Our target is a DUF1311 domain-containing protein from Betaproteobacteria.

Here is its sequence: MRKLLLSLLMLPMISFASDSLDMSNLKCGKLQIYSSTTLQEVQDSCLIRRQYPHTKAIAETKQDFDWIDRFPKLYEVQLFATTPAKNNLVRCDFESQDPKAALVGCR

And here is the minibinder we start from: SSLKDYFYRFQEAVINFVEGGESENLARAVKDLSDKVNEVMEEIEDEETRKDAEEGLESLREILKIKDDPSDETVSKILELYNEVKKKLA

In silico complex, binder last:
Amino acid sequence: MRKLLLSLLMLPMISFASDSLDMSNLKCGKLQIYSSTTLQEVQDSCLIRRQYPHTKAIAETKQDFDWIDRFPKLYEVQLFATTPAKNNLVRCDFESQDPKAALVGCR
Amino acid sequence: SSLKDYFYRFQEAVINFVEGGESENLARAVKDLSDKVNEVMEEIEDEETRKDAEEGLESLREILKIKDDPSDETVSKILELYNEVKKKLA
């Protein structure tokens, strides 16, 4: 990376955000998944392949580690979305295993 | 085998259908769960519980009607029907 040239043009494009999957059309049956969606809503409305504490022992990406550092009780659900139609398996992380735990993000 | 055991076999069959289009095991699991629901329903006296069982059976029958076309639309419908069965039977 060329340090001086990229700092002028690339800052808006390379602005690092911990964004995850585009949530605008992520559905399980009739449930639209939002940033306010709870663990209980997903557990009630989605077919879940697996769910587990998302710890540093199984973390793979920088985003995984960033989320774990912010949410020490991070809990992951692998669910089958009905949208997008291709590649239905989506991983959604919640702040904890509490039924009212808020969504951190999906990917 | 309990009703819960048959439900989990049905759940696994739905996962395999969604991931690989396996309709024969799904049909088997649906029929086995339906048979168990009918067996248990003979012993149910509570009207609300009987209504739930009948609605669950209806959703299971719908899965059998559509399972042989593993289009994206069918996958989405079977996922919706799975959730209806879960709410009524599990």

Every structure and every effect on binding that follows is a computed prediction, presumably a reasonable guess, but never a measurement.

In the first trial, the Lys86Tyr variant is predicted to engage the target far less strongly than the starting design does. Lys86, on the binder's fourth helix, donates a hydrogen bond to the backbone of target Gln43. With tyrosine there, the model cannot place the binder reliably, perhaps because a rigid ring cannot stand in for a flexible chain with a charged tip. The starting design remains our best so far, the incumbent.

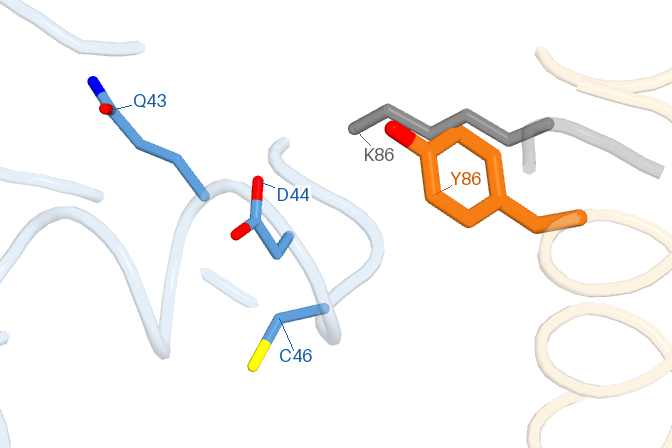
Here is Lys86Tyr, with the old side chain in gray, the new one in orange, and target Gln43, Asp44 and Cys46 in blue. Only one of the repeated predictions is pictured each time, with dashes for its possible hydrogen bonds; a bond that most other predictions lack is treated as absent in the text.

The short version for Glu19Lys/Tyr82Gln: worse predicted binding. Glu19, on the binder's first helix, forms a salt bridge with target Arg49 and touches target Phe80, while binder Tyr82 rests against target Leu47. The variant has no dependable pose. Either reversing the charge or removing the ring could be costly, and we keep neither mutation.

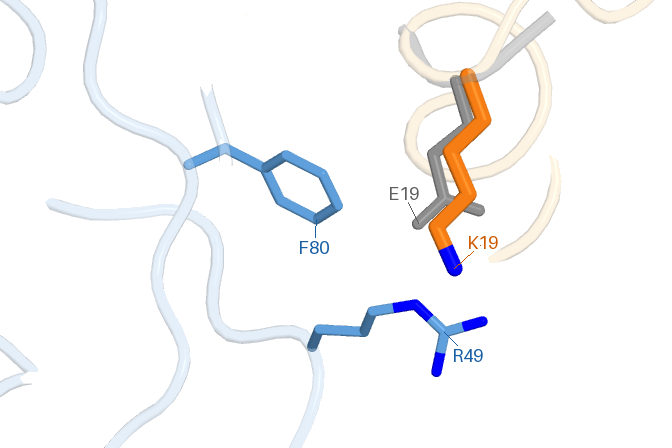
Glu19Lys is laid onto the earlier design's pose, beside target Arg49 and Phe80.

From what the model says, Lys87Arg/Ala90Gln likely enhances binding. Neither original residue, at the binder's C-terminal end, keeps up any contact with the target. Now Gln90 grazes target Asp44, and Arg87 sits near target Lys30, another positive charge. These contacts do not explain the gain, but the pair carries forward in the new incumbent.

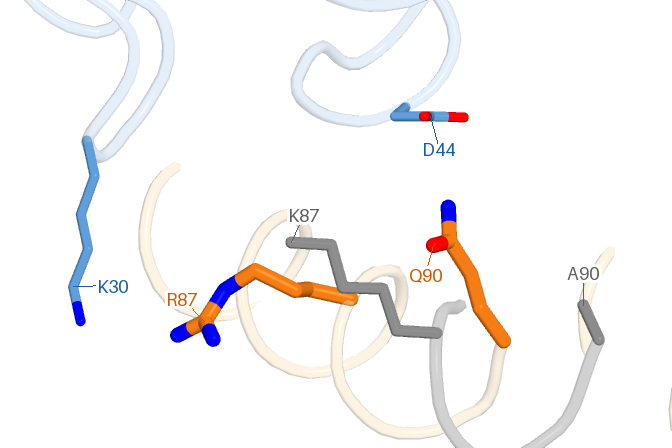
Lys87Arg/Ala90Gln appears with target Lys30 and Asp44.

The Val14Thr/Val18Met variant is predicted to engage the target more strongly than the incumbent does. On the first helix, threonine, similar in shape to valine, preserves the contact with target Leu47. The longer methionine still meets target Phe80 and also reaches target Asn87. That asparagine gains a hydrogen bond from binder Ser76 and packing from binder Leu79, and binder Asn83 settles against target Gly29. Meanwhile, binder Gln11, Glu19 and Glu80 let go of target Leu47, Phe80 and Thr82, respectively. Methionine's reach may help, but we cannot divide the credit. Both mutations join the incumbent.

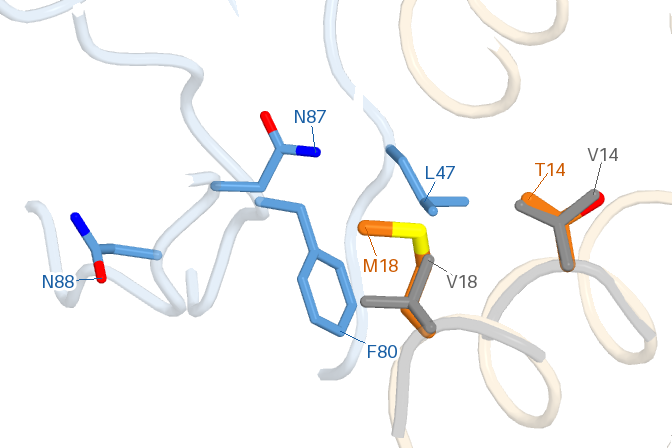
Val14Thr/Val18Met is shown with target Leu47, Phe80, Asn87 and Asn88.

For Asp72Asn/Leu79Lys, the prediction in brief is much worse binding. On the fourth helix, Asp72 only brushes the target's own Lys86, but Leu79 nestles among target Leu47, Phe80, Thr82 and Asn87. No convincing complex emerges. The likelier culprit is the lysine, since burying a charge in a largely greasy patch means stripping away its water.

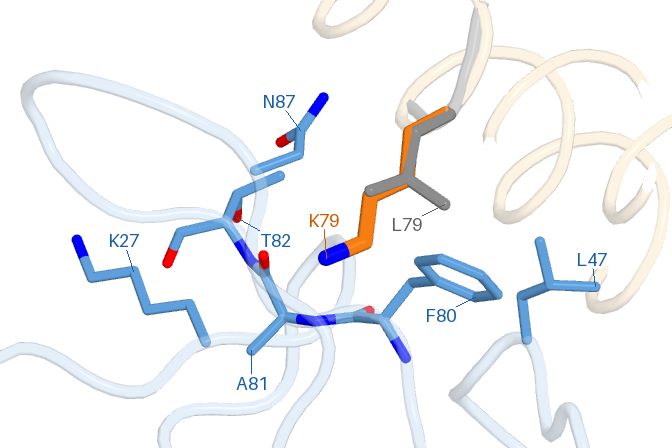
Leu79Lys is overlaid on the earlier pose, among target Lys27, Leu47, Phe80, Ala81, Thr82 and Asn87.

According to the model, Met18Phe/Asn83Met likely diminishes binding greatly. In the incumbent, Met18 lies against target Phe80 and Asn87, and Asn83 against target Gly29. The variant's placement is uncertain, so we can only suppose that a stiff ring at one site, or a longer nonpolar chain at the other, fits poorly.

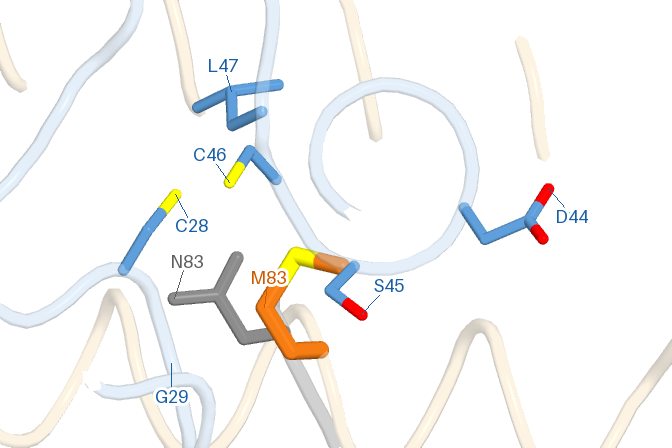
Asn83Met is drawn with target Cys28, Gly29, Asp44, Ser45, Cys46 and Leu47.

The Ser76Glu/Lys86Ser variant is expected to hold the target less firmly than the incumbent. Binder Ser76 loses its hydrogen bond to target Asn87, and the glutamate merely skims target Thr82, Thr83 and Asn88. Binder Lys86, which by now hydrogen-bonds to the backbone of target Gln43 and Cys46 and leans on Asp44, becomes a serine with no lasting contact. Binder Leu79 also shifts from target Asn87 to Ala81. Both mutations sacrifice hydrogen bonding, so either could be responsible.

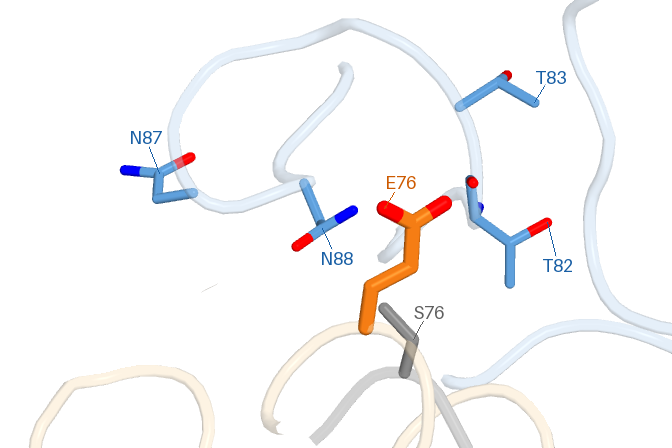
Ser76Glu appears alongside target Thr82, Thr83, Asn87 and Asn88.

The short version for Asp72Glu/Tyr82Met: far weaker computed binding. Binder Asp72 is marginal, just touching target Lys86, whereas binder Tyr82 covers target Leu47. The model finds no trustworthy arrangement for the variant. Methionine may be a poor substitute for a broad, flat ring, though this trial does not isolate it.

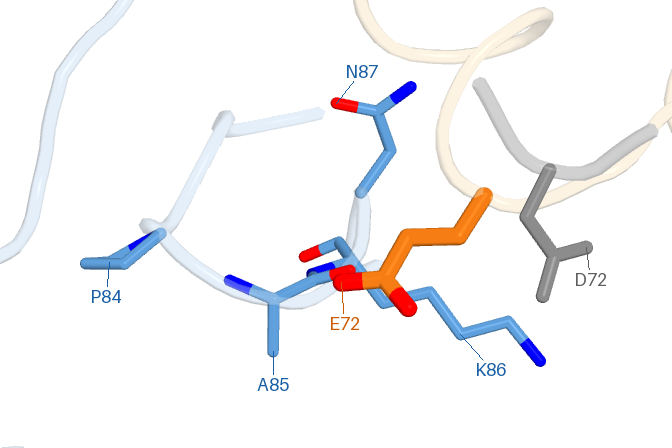
Asp72Glu is superimposed on the earlier pose, near target Pro84, Ala85, Lys86 and Asn87.

From what the model says, Glu19Trp/Asn83Lys likely weakens binding a great deal, and the binder's position becomes unclear. Tryptophan cannot keep glutamate's salt bridge to target Arg49. Lysine, replacing the asparagine against target Gly29, might also bring a positive charge near target Lys30. The incumbent stands.

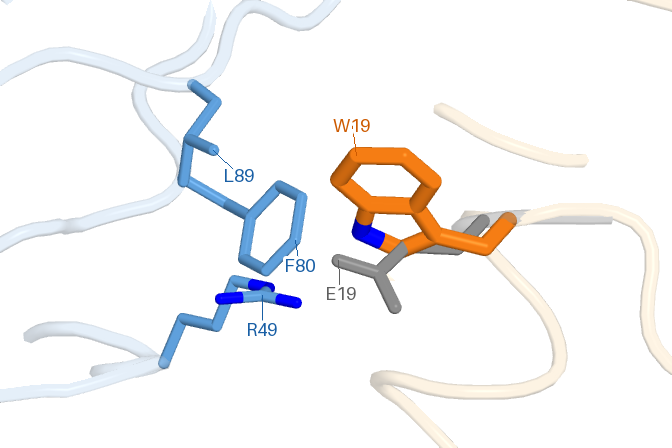
Glu19Trp is set onto the earlier pose, with target Arg49, Phe80 and Leu89.

The Tyr82Asp/Arg87Thr variant is modelled as engaging the target less strongly than the incumbent. The short, charged aspartate hardly reaches target Leu47, where tyrosine packs well. Threonine removes arginine's like-charge pairing with target Lys30, but also its packing there. Binder Gln11 regains target Leu47, while binder Ser76 and Leu79 lose target Asn87. Poorer cover for the target's leucine is one plausible cause.

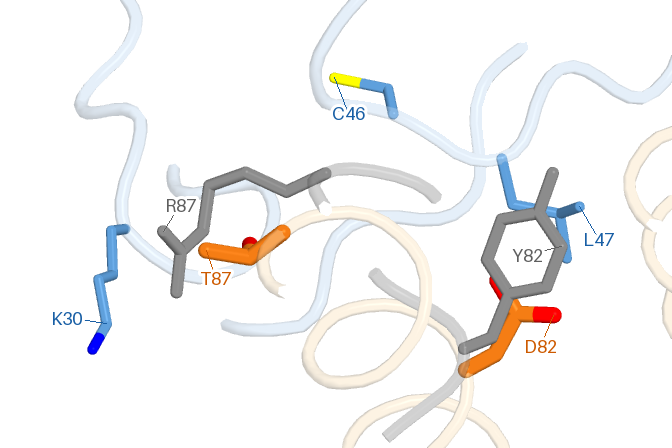
Tyr82Asp/Arg87Thr is shown with target Lys30, Cys46 and Leu47.

For Lys86Ala, the forecast is simply worse binding. Alanine keeps none of the binder lysine's contacts, neither the hydrogen bonds to the backbone of target Gln43 and Cys46 nor the packing against Asp44. Because this mutation comes alone, it suggests that the lysine itself matters, probably by carrying an amino group out to carbonyl oxygens that a short side chain cannot reach.

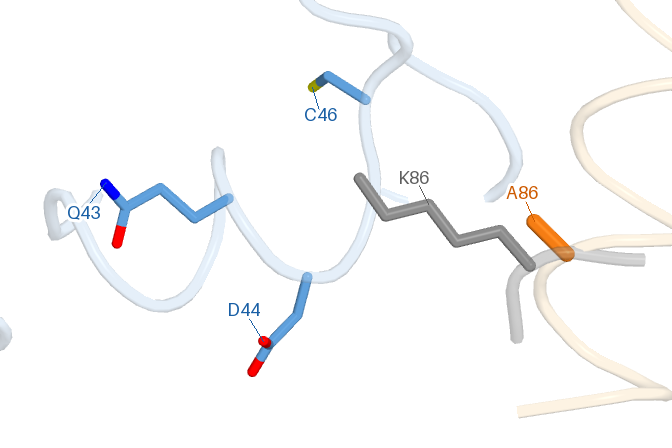
Lys86Ala is drawn beside target Gln43, Asp44 and Cys46.

The model indicates that Glu19Trp, on its own, likely diminishes binding sharply. The glutamate that pairs with target Arg49 is gone, and no reliable pose remains. So this mutation is damaging even without Asn83Lys, whether through lost charge, added bulk or both.

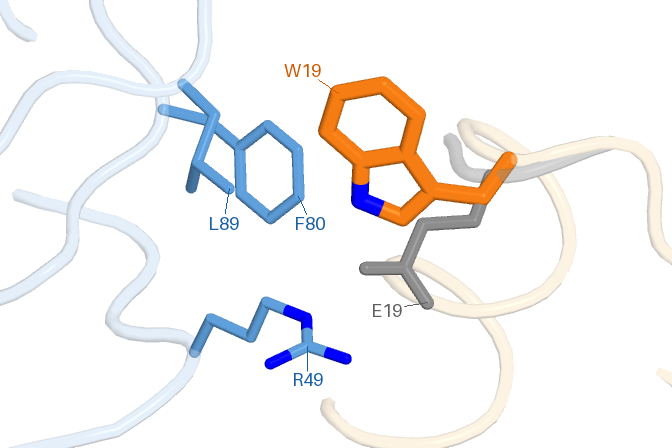
Glu19Trp alone is laid onto the earlier pose, next to target Arg49, Phe80 and Leu89.

The Ile15Phe variant is predicted to engage the target far more weakly than the incumbent. Ile15, on the binder's first helix, fits against Leu47, Arg49 and Phe80 of the target. Phenylalanine is hydrophobic too, yet the model cannot settle on a complex. The inference is that shape matters here, and that the space is too snug for a ring.

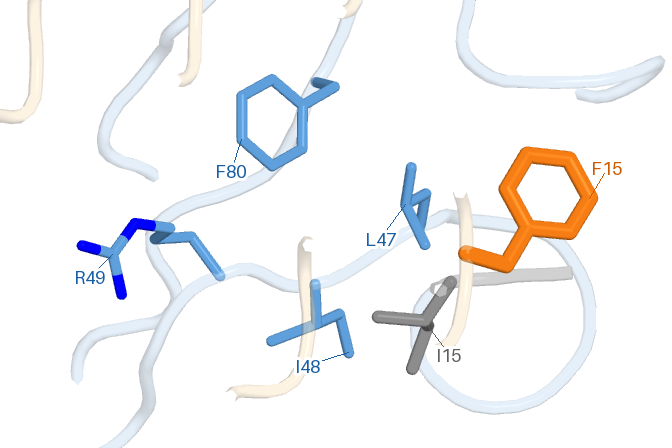
Ile15Phe appears among target Leu47, Ile48, Arg49 and Phe80.

In short, for Glu19Leu/Tyr82Glu we expect much worse binding. Leucine removes the charge facing target Arg49, while glutamate puts a charge where the tyrosine meets target Leu47. Both look like chemical mismatches, although there is no credible pose in which to check them.

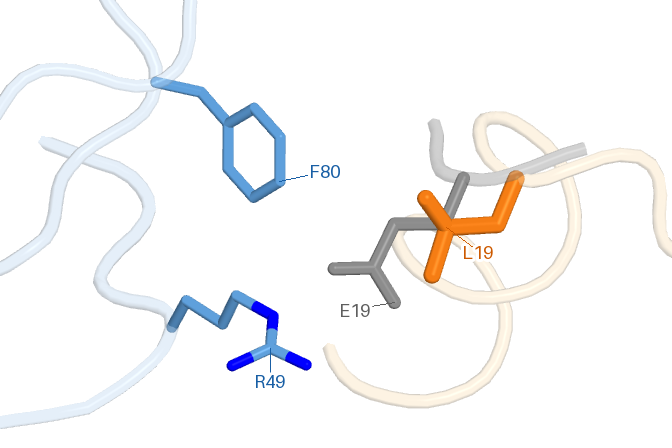
Glu19Leu is overlaid on the earlier pose, with target Arg49 and Phe80.

Going by the model, Glu19Lys/Asn83Ser likely reduces binding severely. Binder Lys19 now sets a positive charge beside target Arg49, in place of the salt bridge. Binder Ser83 trades asparagine's contact with target Gly29 for a hydrogen bond to the backbone of target Ser45. Elsewhere, binder Glu84 gains packing and a salt bridge with target Lys30, binder Arg87 stops packing there, and binder Leu79 leaves target Asn87. Repulsion at Arg49 may outweigh the new bonds, and the pair is dropped.

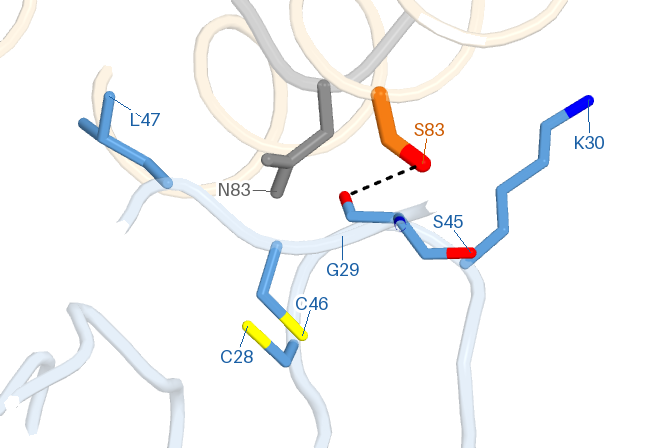
Asn83Ser is shown with target Cys28, Gly29, Lys30, Ser45, Cys46 and Leu47.

The Asp72Arg variant is computed to bind less strongly than the incumbent. Where aspartate scarcely meets target Lys86, arginine lies against it and hydrogen-bonds to the backbone of target Pro84. Binder Glu19 also regains target Phe80, and binder Asn83 bonds to the backbone of target Ser45. But binder Ser76 loses target Asn87, and binder Leu79 loses target Thr82 and Asn87. With gains and losses mixed, the contacts give no clear explanation.

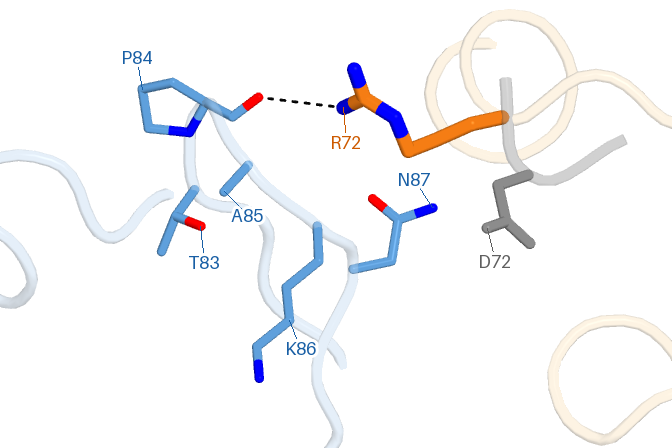
Asp72Arg is drawn with target Thr83, Pro84, Ala85, Lys86 and Asn87.

The short version for Glu84Leu/Lys86Glu: far worse predicted binding, with no well-defined complex. Binder Glu84 makes only glancing contact with target Lys30, so suspicion falls more on position 86. Glutamate cannot donate lysine's hydrogen bonds to the backbone of target Gln43 and Cys46, and it may be repelled by target Asp44.

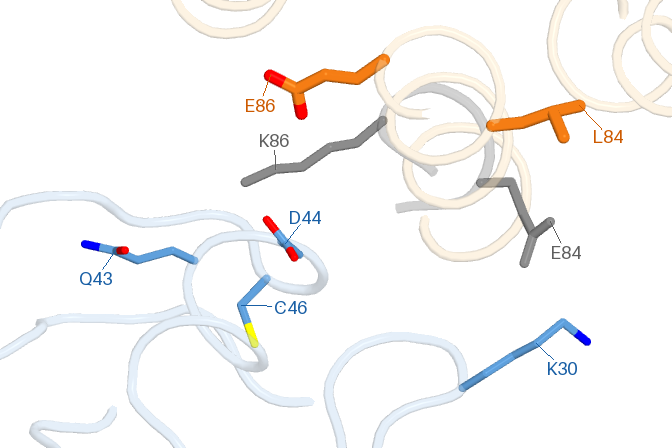
Glu84Leu/Lys86Glu is placed onto the earlier pose, with target Lys30, Gln43, Asp44 and Cys46.

From what the model says, Asn83Ser by itself likely enhances binding. The serine stays against target Gly29 and adds a hydrogen bond to the backbone of target Ser45. Binder Glu19 recovers target Phe80, and binder Glu80 and Glu84 close in on target Lys30, although binder Ser76 and Leu79 release target Asn87, and Leu79 also leaves target Thr82. A smaller polar side chain may let the fourth helix sit more comfortably against the target's loop. This becomes the incumbent, and it points to Glu19Lys as the trouble in the earlier pairing.

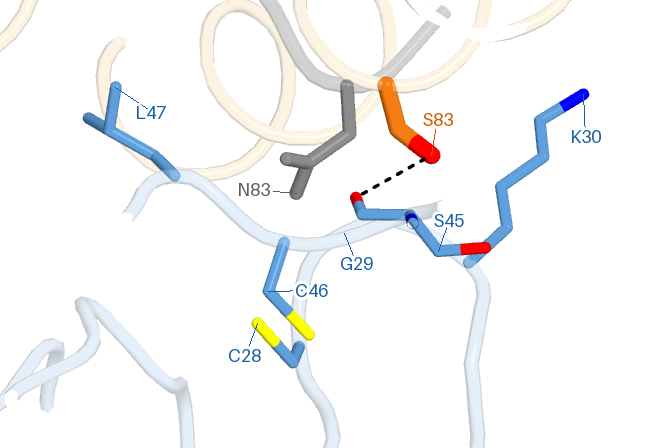
Asn83Ser alone appears among target Cys28, Gly29, Lys30, Ser45, Cys46 and Leu47.

The Ile15Val/Lys86Glu variant is predicted to engage the target far less strongly than the incumbent does. Valine retains isoleucine's contacts with target Leu47, Arg49 and Phe80. Glutamate, however, loses the hydrogen bonds to target Gln43 and Cys46 while staying against Asp44, acid beside acid. Binder Glu19 also slips off target Phe80, and binder Glu80 off target Lys30. The charge reversal is the likelier cause, though valine may contribute, and neither is kept.

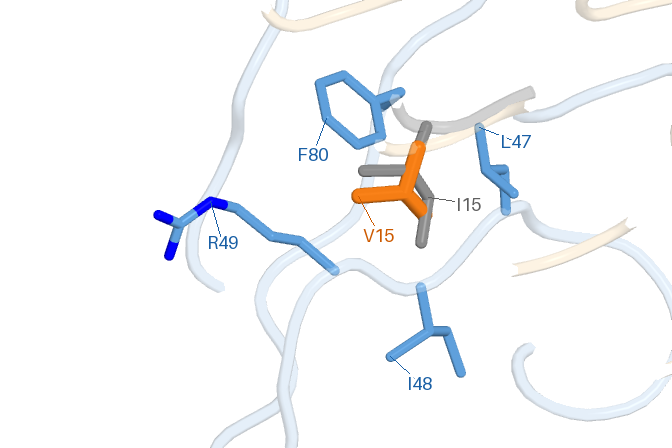
Ile15Val is shown with target Leu47, Ile48, Arg49 and Phe80.

The best design overall, then, carries Val14Thr/Val18Met/Asn83Ser/Lys87Arg/Ala90Gln. It is predicted to bind far better than the starting design, and its interface is modelled with confidence.

Here is its sequence: SSLKDYFYRFQEATINFMEGGESENLARAVKDLSDKVNEVMEEIEDEETRKDAEEGLESLREILKIKDDPSDETVSKILELYSEVKRKLQ

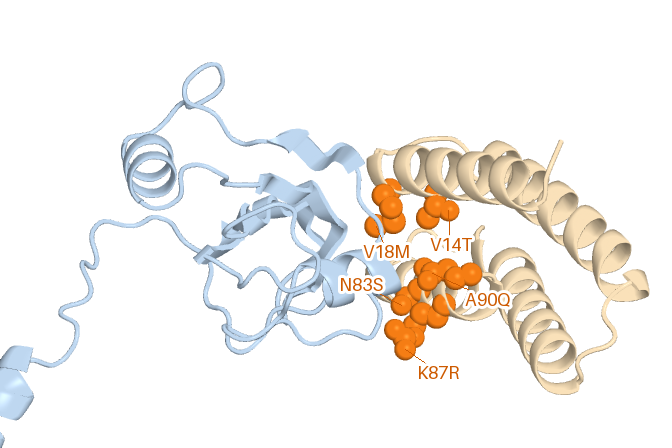
The whole final complex has the target in pale blue and the binder in pale orange, with side chains that differ from the start as orange spheres.

So what does this target want from a binder? The predictions favor close-fitting, mostly nonpolar cover for its Leu47 and Phe80. The binder's Ile15 and Leu79 touch both, Thr14 and Tyr82 meet the leucine, and Met18 meets the phenylalanine. That suggests branched aliphatic side chains at 15 and 79, a compact one at 14, a flexible one at 18 and an aromatic ring at 82, although of these only position 15 is tested alone.

Around that patch, the predictions favor an acid at binder position 19 to pair with target Arg49, a small hydrogen-bonding serine at 83 for the backbone of target Ser45, and a lysine at 86 for the backbone of target Gln43 and Cys46. In the final model, binder Glu84 also forms a salt bridge with target Lys30, and binder Arg87 hydrogen-bonds to target Ser45.

As for what to avoid on the binder, the predictions go against a bulky ring at 15, a positive or hydrophobic replacement at 19, and a short, aromatic or acidic residue at 86. Paired mutations also cast doubt on a ring at 18 and a charge at 79 or 82, and arginine at 72 lowers predicted binding despite its added contacts. What they favor is a snug hydrophobic center, ringed by polar side chains of suitable length and charge.